Student: The target is the ArnR1-like winged helix-turn-helix domain-containing protein from Nitrososphaerota, and its sequence is: MQREEKVRNRSKLDIIYDILASATGGVRKTHIMSRANLSSEQMNFYFNTLLHHSLLDAEKDSDDNLVYRTTQKGIKFLHCCAQIKSLIAPIVKVRTQGELLFL
The starting binder is an antibody Fv, heavy chain then light chain: VH: QVQLRESGPGLVKPSQTLSLTCTVSGDSVDALFSYWNWIRQRPGRGLEWIGYILFGGISDYNPSLRSRIAISLETAKNQLSLRLSSVSAADTAIYYCARDDESLITRGSGRALDFWGQGTLVTVSS VL: DIQMTQSPSSLSASVGDRVTITCRASHNTGKYLNWYQQKPGKAPKLLIYAASNLASGVPSRFSGSGSRTDFTLTISSLQPEDFAAYYCQQGFYAPWTFGQGTRLEIK

Here is the predicted structure of the unmutated complex.
């Protein structure tokens, strides 16, 4: 018996977050595509945008292949996103009899 | 000054989970540019990087160990932890935690580990 | 993964000698090569970062050079406290990998 999982569309912000988080240790292009579940078209668009805004950087390895790494500006971006996520982290709701809704 | 100290049981039985804690002072484990690493040194072997974690649970692990590793932060106690599941004698090692801070003296230098804990020996034996 | 190979595996030298340890990477690491010193029973200590920069508090007799795949750690005038193991490490991309180490013995 197989469960079908619905694939939810990610916001542009979620995609950027996933790219930057995956590149904090330096990664090759193909690994980012796999880790962030990106098509070739999406990758070109987001990488060009992230490189342009200096959120991501690229350096050549031994065969002129590029290694992508999240910049200090990109780390600040991730930090802001993480702080926003922490402010809306799951809240335990007690809805039985309507007593305590939030903890 | 930044100081790190590992703690945990010195002896673990095969097939169990190894659990270690690193207590940090002089810096915050959720600091913006600090990457918190686990490294081990097995007998007669060199140093092996296990993984890192930074704020928001952003992490990466050595592929050779990825399926058995969980690294986490406990910001309230200013600690990071390592869990390594299904251990065997091959996991006997001195375990270190170490900081990589991209913003400081190592600016633009890649992952240089500037502060290390003293290390803790973990022996896996029945 | 980037493989790091150190040479020699062990070395004996006298106080005052010039000592050279080499590290070769299987792939280009740019300048993202670090050196560590580890004394018996102690944790490693950062000596050199980004191939050639001395870490805080490290004596000037230590120097690093090289780029891409070939790197050298030099101790210009060996002192008794330099008895230790030395490791190179690449920080270009994960997983961070270390050389197998060089044990330096002082006579």
């Amino acid at each position: 018996m197989q469960r079908e999982e619905k694939v939810r569309n990610r916001s542009k912000l979620d995609i950027i977050y996933d790219i930057l988080a995956s590149a904090t240790g330096g990664v090759r292009k193909t690994h980012i595509m796999s880790r962030a579940n990106l098509s070739s078209e999406q990758m070109n668009f987001y990488f060009n945008t992230l490189l342009h805004h200096s959120l991501l950087d690229a350096e050549k390895d031994s065969d002129d292949n590029l290694v992508y790494r999240t910049t200090q500006k990109g780390i600040k971006f991730l930090h802001c996103c993480a702080q926003i996520k922490s402010l809306i982290a799951p809240i335990v709701k007690v809805r039985t009899q309507g007593e305590l809704l939030f903890l | 000054q930044v100081q790190l100290r590992e703690s945990g049981p010195g002896l673990v039985k095969p097939s169990q989970t190894l659990s270690l804690t690193c207590t940090v002072s002089g810096d915050s484990v959720d600091a913006l540019f600090s990457y918190w690493n686990w490294i081990r040194q097995r007998p007669g072997r060199g140093l092996e990087w296990i993984g890192y974690i930074l704020f928001g649970g952003i992490s990466d692990y050595n592929p050779s160990l990825r399926s058995r590793i969980a690294i986490s932060l406990e910001t309230a106690k200013n600690q990071l932890s390592l869990r390594l599941s299904s251990v065997s004698a091959a996991d006997t090692a001195i375990y270190y935690c170490a900081r990589d801070d991209e913003s400081l003296i190592t600016r633009g230098s890649g992952r240089a580990l500037d502060f290390w804990g003293q290390g803790t020996l973990v022996t896996v034996s029945s | 993964d980037i493989q790091m190979t150190q040479s020699p595996s062990s070395l004996s030298a006298s106080v005052g000698d010039r000592v050279t340890i080499t590290c070769r990477a299987s792939h280009n690491t740019g300048k993202y090569l670090n050196w560590y010193q580890q004394k018996p029973g102690k944790a490693p200590k950062l000596l050199i970062y980004a191939a050639s920069n001395l870490a805080s508090g490290v004596p000037s007799r230590f120097s690093g050079s090289g780029s891409r795949t070939d790197f050298t750690l030099t101790i210009s005038s060996l002192q008794p406290e330099d008895f230790a193991a030395y490791y190179c490490q690449q920080g270009f991309y994960a997983p961070w990998t270390f050389g197998q180490g060089t044990r330096l013995e002082i006579k």
Where on the target does it sit?

Tutor: It spans three neighboring surfaces. The heavy chain covers helical residues, including target I75, K76, L78 and H79, and reaches A21 and R35. The light chain lies along strand residues E59, D61, V67 and R69. Both chains meet at the loop from T24 to R28. Residue numbers run sequentially along each chain as shown, not in a standard antibody scheme.

Every structure and every effect on binding discussed here is computed by a structure prediction model, not measured in a laboratory. Each round is compared with the parent sequence, which is replaced only when a round is predicted to be better.

Student: Round one pairs heavy-chain Y52R, in CDR-H2, with light-chain W96Q, in CDR-L3. What happens?

Tutor: The predicted effect is negative, so the parent sequence stays. Heavy-chain Y52 hydrogen-bonds to target T24 and to the backbone of G25, with its ring against both. R52 only grazes them. Light-chain W96 covers G25, whereas Q96 has no lasting contact. Heavy-chain Y35 also loses its hydrogen bond to the T24 backbone. Losing two aromatic side chains at this small loop probably hurts, though the round can't divide the blame.

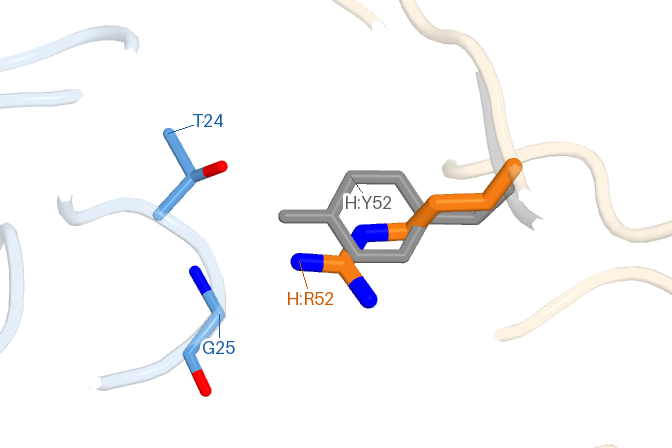
Close-up of heavy-chain Y52R, with the old side chain in gray, the new one in orange and target residues T24 and G25 in blue. Only one of the repeated predictions is pictured each time, with dashes for its possible hydrogen bonds; the text goes by what most predictions agree on, which may be fewer bonds.

Student: Next, heavy-chain L54D in CDR-H2 and light-chain F92S in CDR-L3. Does swapping two hydrophobic residues for polar ones matter?

Tutor: It comes out far behind in the prediction, and the parent sequence is kept. Heavy-chain L54 had only a slight touch on target T24. Light-chain F92 did more: its ring lies against E59, D61 and V67, and its backbone hydrogen-bonds to R69. The model can't place either new residue confidently, so the contacts don't tell us which mutation does the damage, or how.

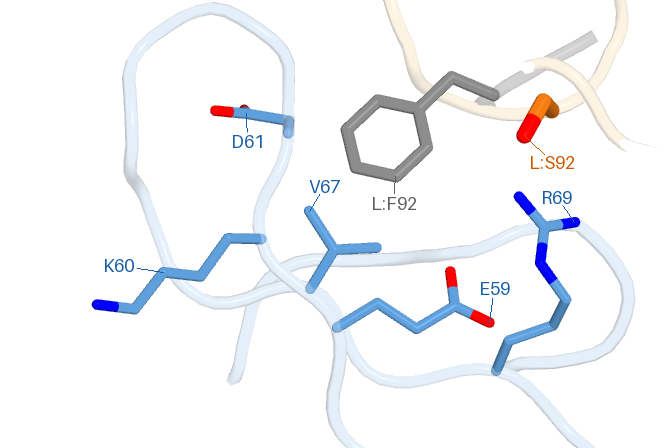
Close-up of light-chain F92S near target residues E59, K60, D61, V67 and R69.

Student: Then heavy-chain Y52S comes with heavy-chain R111H, which is in CDR-H3. How does that round fare?

Tutor: It is inferior by the score, and the parent sequence stands. H111 keeps the hydrogen bond that R111 makes to the backbone of target T24. S52, however, has no lasting contact where Y52 held T24 and G25, and Y35 again loses its bond to the T24 backbone. Serine is probably too small to replace the tyrosine ring, but the histidine can't be cleared of blame.

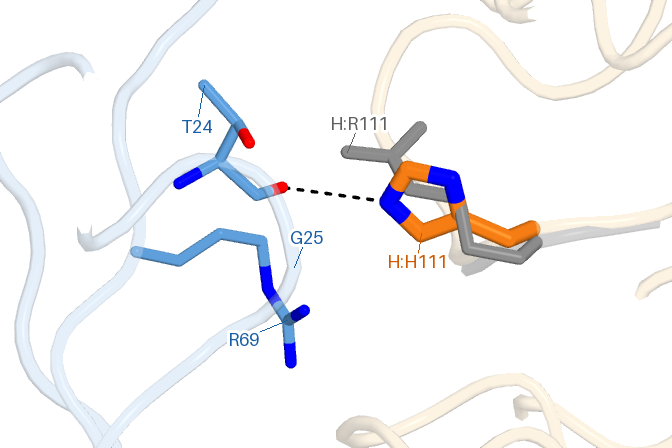
Close-up of heavy-chain R111H near target residues T24, G25 and R69.

Student: What about light-chain N28Y, in CDR-L1, together with light-chain F92E?

Tutor: This one is less likely to bind, by the model, so nothing is carried forward. Y28 still touches target S62 and adds a hydrogen bond from its own backbone. E92 keeps the backbone bond to R69 but gives up the ring's contacts with E59, D61 and V67. Its negative charge now sits near E59, also negative, and that repulsion is a likely cost. Light-chain Y93 and A94 lose contacts with G26 and G25 as well.

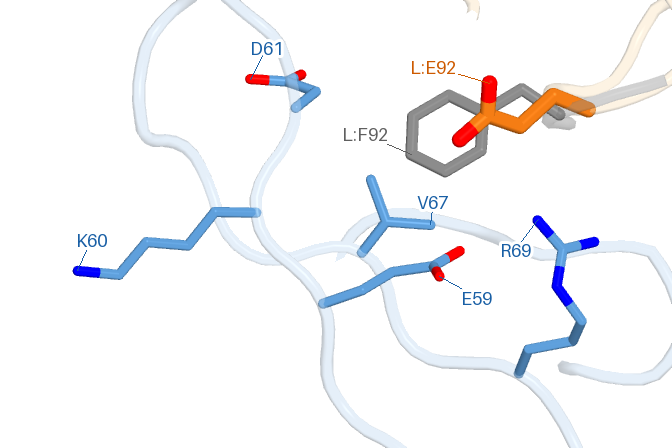
Close-up of light-chain F92E near target residues E59, K60, D61, V67 and R69.

Student: Heavy-chain D60W, in CDR-H2, is now joined by heavy-chain R111S. D60 is charged and tryptophan isn't, so what does the model say?

Tutor: The predicted effect is neutral, and the parent sequence remains. D60 forms a salt bridge with target R35. W60 gives that up, but lies against V27 and H31 and hydrogen-bonds to the backbone of S22. S111 loses R111's bond to the T24 backbone. Elsewhere, Y35 reaches I75, I58 reaches Y17, and light-chain A94 pairs with the G26 backbone. The new contacts may offset the lost ones.

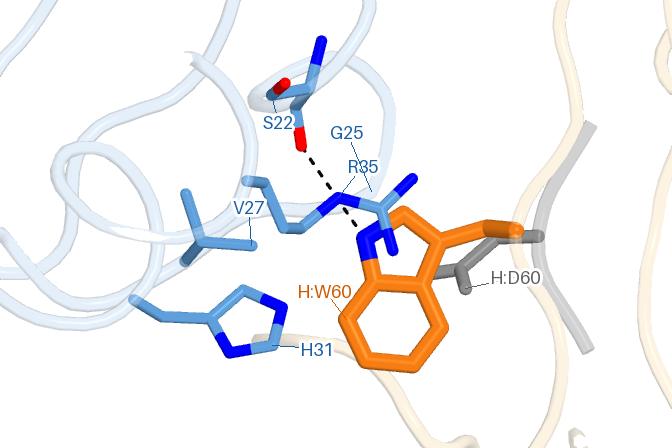
Close-up of heavy-chain D60W near target residues S22, G25, V27, H31 and R35.

Student: Two aromatic-for-aromatic swaps follow, both in the heavy chain: Y35W in CDR-H1 and F55Y in CDR-H2. Is that a gentle change?

Tutor: No, it comes out far behind, and the parent sequence is unchanged. W35 still touches target T24 but loses the hydrogen bond to its backbone. F55 had been resting on I75, L78 and H79; Y55 keeps no lasting contact. The whole binder also shifts, costing L32 its contact with I75, and E102 and R111 their hydrogen bonds. The added hydroxyl of Y55 may suit this hydrophobic patch poorly, but the two mutations can't be separated.

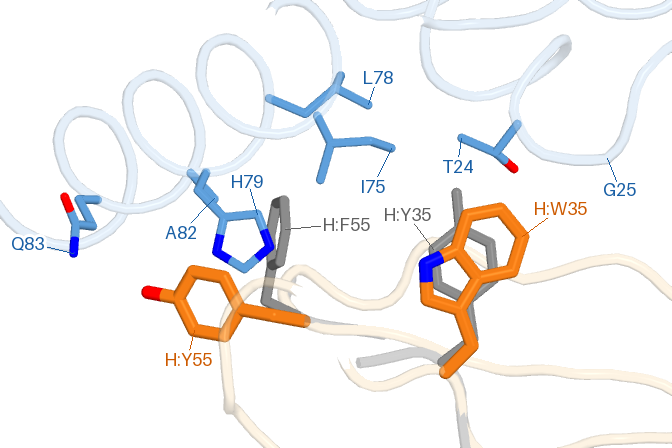
Close-up of heavy-chain F55Y and Y35W near target residues T24, G25, I75, L78, H79, A82 and Q83.

Student: Heavy-chain F55Y returns, this time with its neighbor L54P. Does the new partner change the picture?

Tutor: The predicted effect is strongly negative again, and the parent sequence holds. The model is unsure where P54 and Y55 sit, so there are no reliable new contacts to compare with F55's hold on target I75, L78 and H79. Proline restricts the backbone, which may disturb this loop. F55Y has now been in two large losses, but never alone.

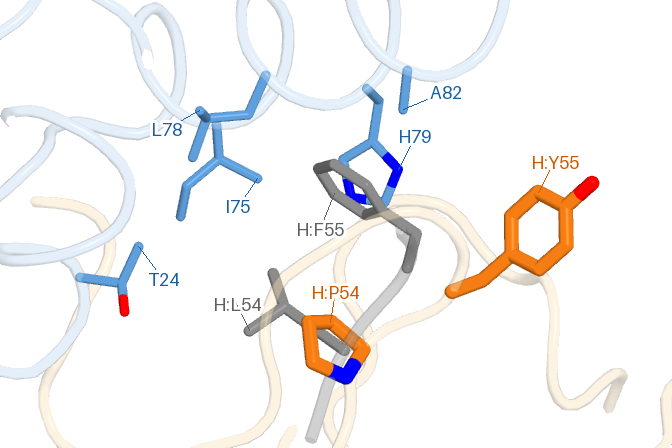
Close-up of heavy-chain F55Y and L54P near target residues T24, I75, L78, H79 and A82.

Student: What do heavy-chain D60E and light-chain Y93L, in CDR-L3, do together?

Tutor: The pair is superior by the score, so both mutations enter the new parent sequence. E60 keeps the salt bridge with target R35. L93 still covers G26 and V67 but gives up Y93's hydrogen bond to R28, and heavy-chain Y35 loses its bond to the T24 backbone. In exchange, light-chain N28 hydrogen-bonds to the K60 backbone and A94 now touches G25. A hydrophobic leucine probably suits V67, though the gain belongs to the pair.

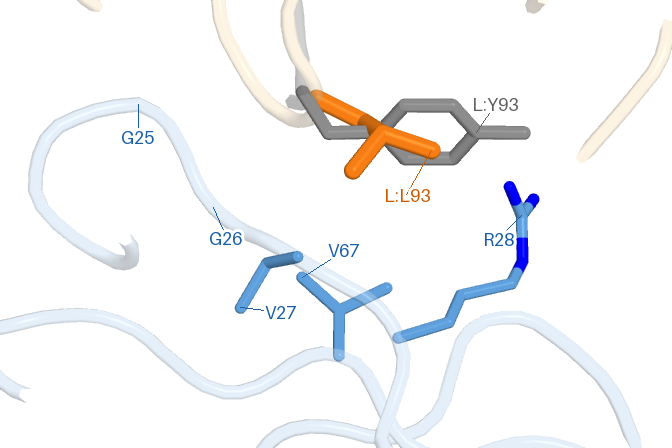
Close-up of light-chain Y93L near target residues G25, G26, V27, R28 and V67.

Student: Against that new parent sequence, consider two CDR-H3 mutations, heavy-chain S103Q and R111W.

Tutor: They come out behind in the prediction, and neither is kept. Residue 103 only grazes target Q72, before and after. W111 trades R111's hydrogen bond to the T24 backbone for contact with G25. Losing that bond isn't a sufficient explanation, since R111S lost it too in a round that broke even. The contacts leave this result unexplained.

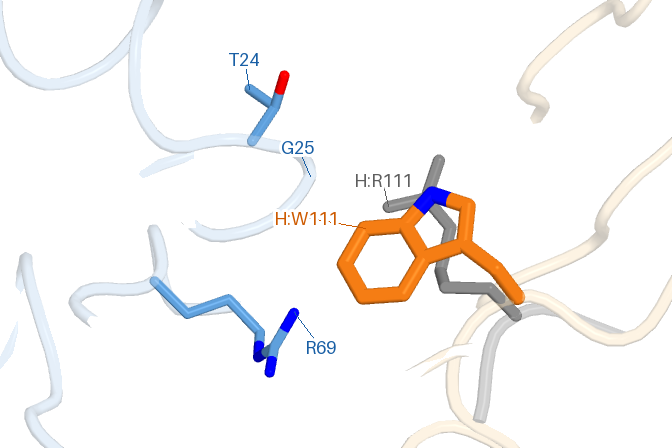
Close-up of heavy-chain R111W near target residues T24, G25 and R69.

Student: Heavy-chain L32V trims a side chain in CDR-H1, and light-chain T29I adds a hydrophobic one in CDR-L1. Which way does it go?

Tutor: Neither way: the model sees no real difference, and the parent sequence stays. L32 touches target I75, K76 and H79, while the smaller V32 keeps only H79. Light-chain residue 29 has no lasting contact in either form, and N28 loses its bond to the K60 backbone. Valine is still hydrophobic, which may be why the trim is tolerated.

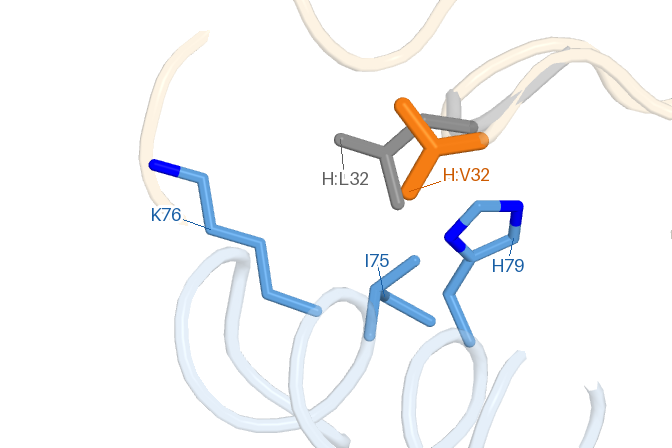
Close-up of heavy-chain L32V near target residues I75, K76 and H79.

Student: What if heavy-chain Y52N is combined with heavy-chain E102V, in CDR-H3?

Tutor: Binding is much less likely, by the model, and the parent sequence is retained. N52 loses all of Y52's contacts with target T24 and G25. E102 had hydrogen-bonded to Q72 through its backbone; V102 touches T24 instead. The binder shifts, and the light chain loses N28's backbone pairing with D61 and A94's contact with G25. Y52 has now been replaced by arginine, serine and asparagine, always in a losing pair, so its ring probably matters.

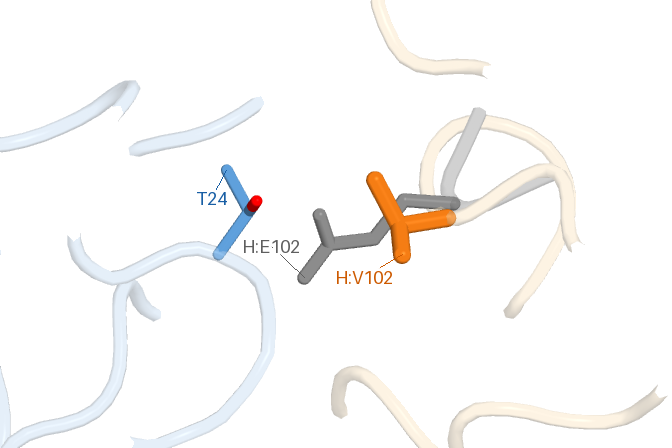
Close-up of heavy-chain E102V near target residue T24, with the old binder laid onto the new pose.

Student: Heavy-chain G56M, in CDR-H2, puts a long side chain where there was none, and heavy-chain I105S changes CDR-H3. Does more surface help?

Tutor: Not here: the predicted effect is negative, and the parent sequence stands. G56 just brushes target Y17 and A82, while M56 rests firmly on A82. Residue 105 grazes Q72 in both versions. The contacts improve slightly if anything, so they don't explain the loss.

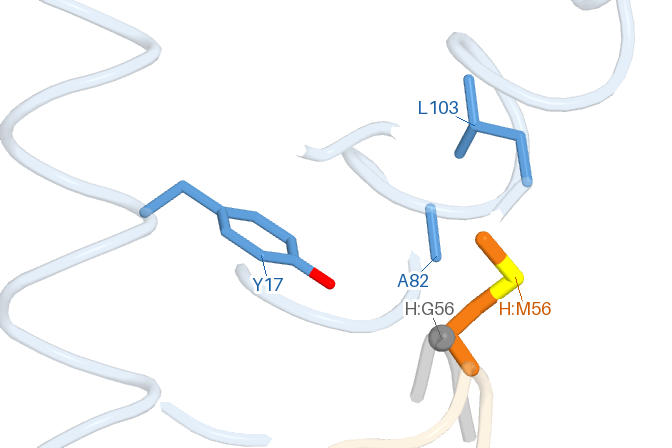
Close-up of heavy-chain G56M near target residues Y17, A82 and L103.

Student: How about heavy-chain D30E, in CDR-H1, with light-chain H27K, in CDR-L1?

Tutor: The score stays level, so the parent sequence is kept. E30 has the same charge as D30 and the same light touch on target H79. Light-chain H27 lies against D61; K27 gives that up and sits near target R28, another positive charge. Any repulsion there is evidently too small, or too well offset, to register.

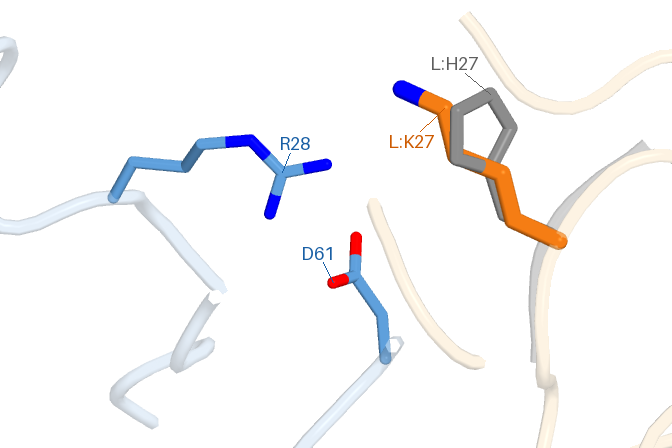
Close-up of light-chain H27K near target residues R28 and D61.

Student: Heavy-chain G108S, in CDR-H3, now comes with light-chain A94L, in CDR-L3. What is the outcome?

Tutor: The predicted effect is positive, and both mutations join the parent sequence. L94 still covers target G25 and now reaches V27, while its backbone pairing moves from G25 to G26. Heavy-chain Y35 regains its bond to the T24 backbone, E60 adds one to H31, and the light-chain G91 backbone bonds to R69. R111 loses its T24 bond, and L93 its contact with G26. Residue 108 touches nothing either way, so the larger side chain at 94 is the likelier contributor.

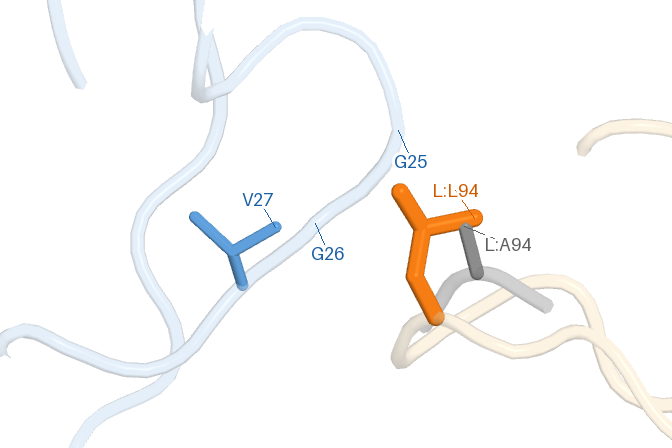
Close-up of light-chain A94L near target residues G25, G26 and V27.

Student: Does position 94 need a hydrophobic residue? Light-chain L94Q is paired with heavy-chain R107H, in CDR-H3.

Tutor: Apparently not strictly: the round is neither ahead nor behind, and the parent sequence stays. Q94 keeps L94's contacts with target G25 and V27 and the pairing with G26. H107 gains a faint touch on Q72, and E60 now meets S22. Similar side-chain length may matter more than polarity at 94.

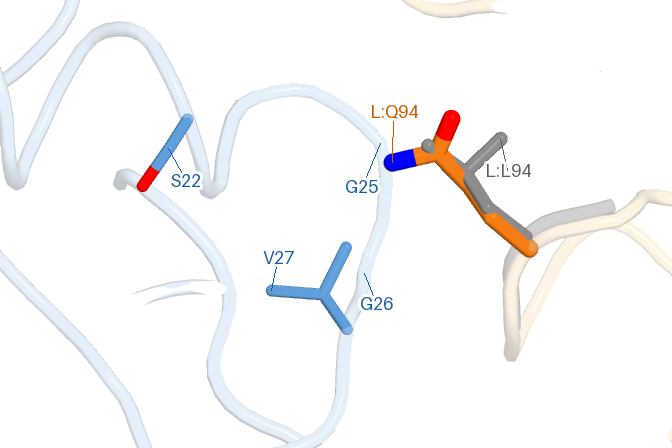
Close-up of light-chain L94Q near target residues S22, G25, G26 and V27.

Student: And light-chain N28R with light-chain F92T?

Tutor: The model calls it even, so the parent sequence is not replaced. Light-chain R28 still touches target D61 and pairs with its backbone, but gives up N28's bond to the K60 backbone. T92 keeps V67 and the backbone bond to R69, losing E59 and D61. Heavy-chain R111 also ends up near R69, both positive. The contacts that T92 retains may be enough here.

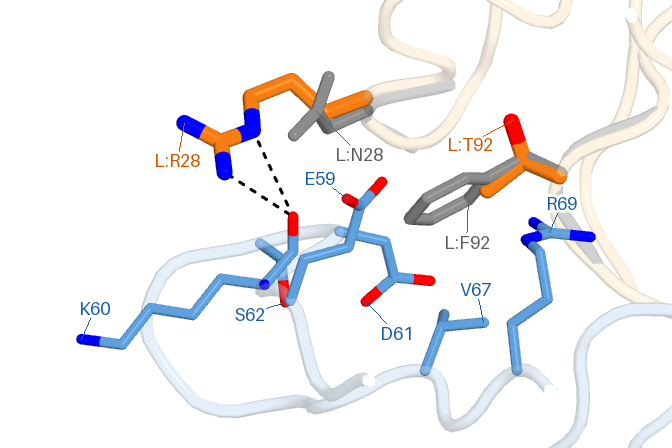
Close-up of light-chain F92T and N28R near target residues E59, K60, D61, S62, V67 and R69.

Student: Which sequence is best overall, then?

Tutor: The one from the G108S + A94L round, which also carries D60E and Y93L. It is predicted to be far better than the starting sequence: VH: QVQLRESGPGLVKPSQTLSLTCTVSGDSVDALFSYWNWIRQRPGRGLEWIGYILFGGISEYNPSLRSRIAISLETAKNQLSLRLSSVSAADTAIYYCARDDESLITRSSGRALDFWGQGTLVTVSS VL: DIQMTQSPSSLSASVGDRVTITCRASHNTGKYLNWYQQKPGKAPKLLIYAASNLASGVPSRFSGSGSRTDFTLTISSLQPEDFAAYYCQQGFLLPWTFGQGTRLEIK

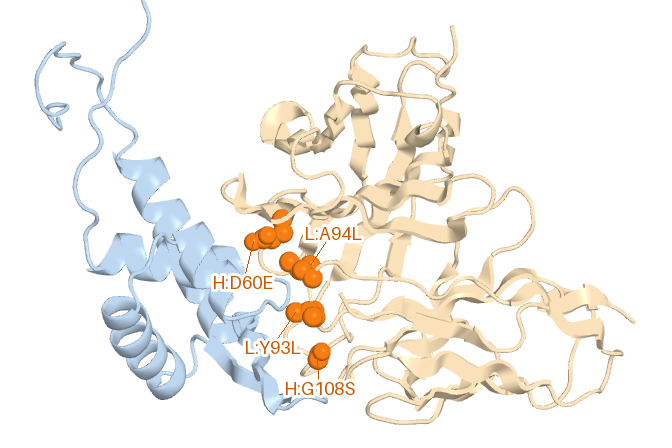
The whole final complex, with the target in pale blue, the binder in pale orange and the side chains that differ from the start as orange spheres.

Student: What does this target want from a binder?

Tutor: The predictions favor an aromatic anchor at the T24–G25 loop: keep heavy-chain Y52, since arginine, serine and asparagine all lose its contacts in losing rounds. Heavy-chain Y35 and light-chain W96 support the same loop, though each was changed only once, alongside another mutation.

On the helix, keep heavy-chain F55 against I75, L78 and H79; even tyrosine goes with large predicted losses, always in company. L32 can shrink to valine. Near R35, an acid at heavy-chain 60 is a sound choice, with glutamate in the winning pair, yet tryptophan broke even through other contacts.

On the light chain, leucine at 93 suits V67, and a longer side chain at 94 reaches V27, whether leucine or glutamine. Position 92 accepts phenylalanine or threonine, but avoid an acid beside E59. Be wary of changing heavy-chain L54, or of adding bulk at G56: those rounds lost, for reasons the contacts don't settle.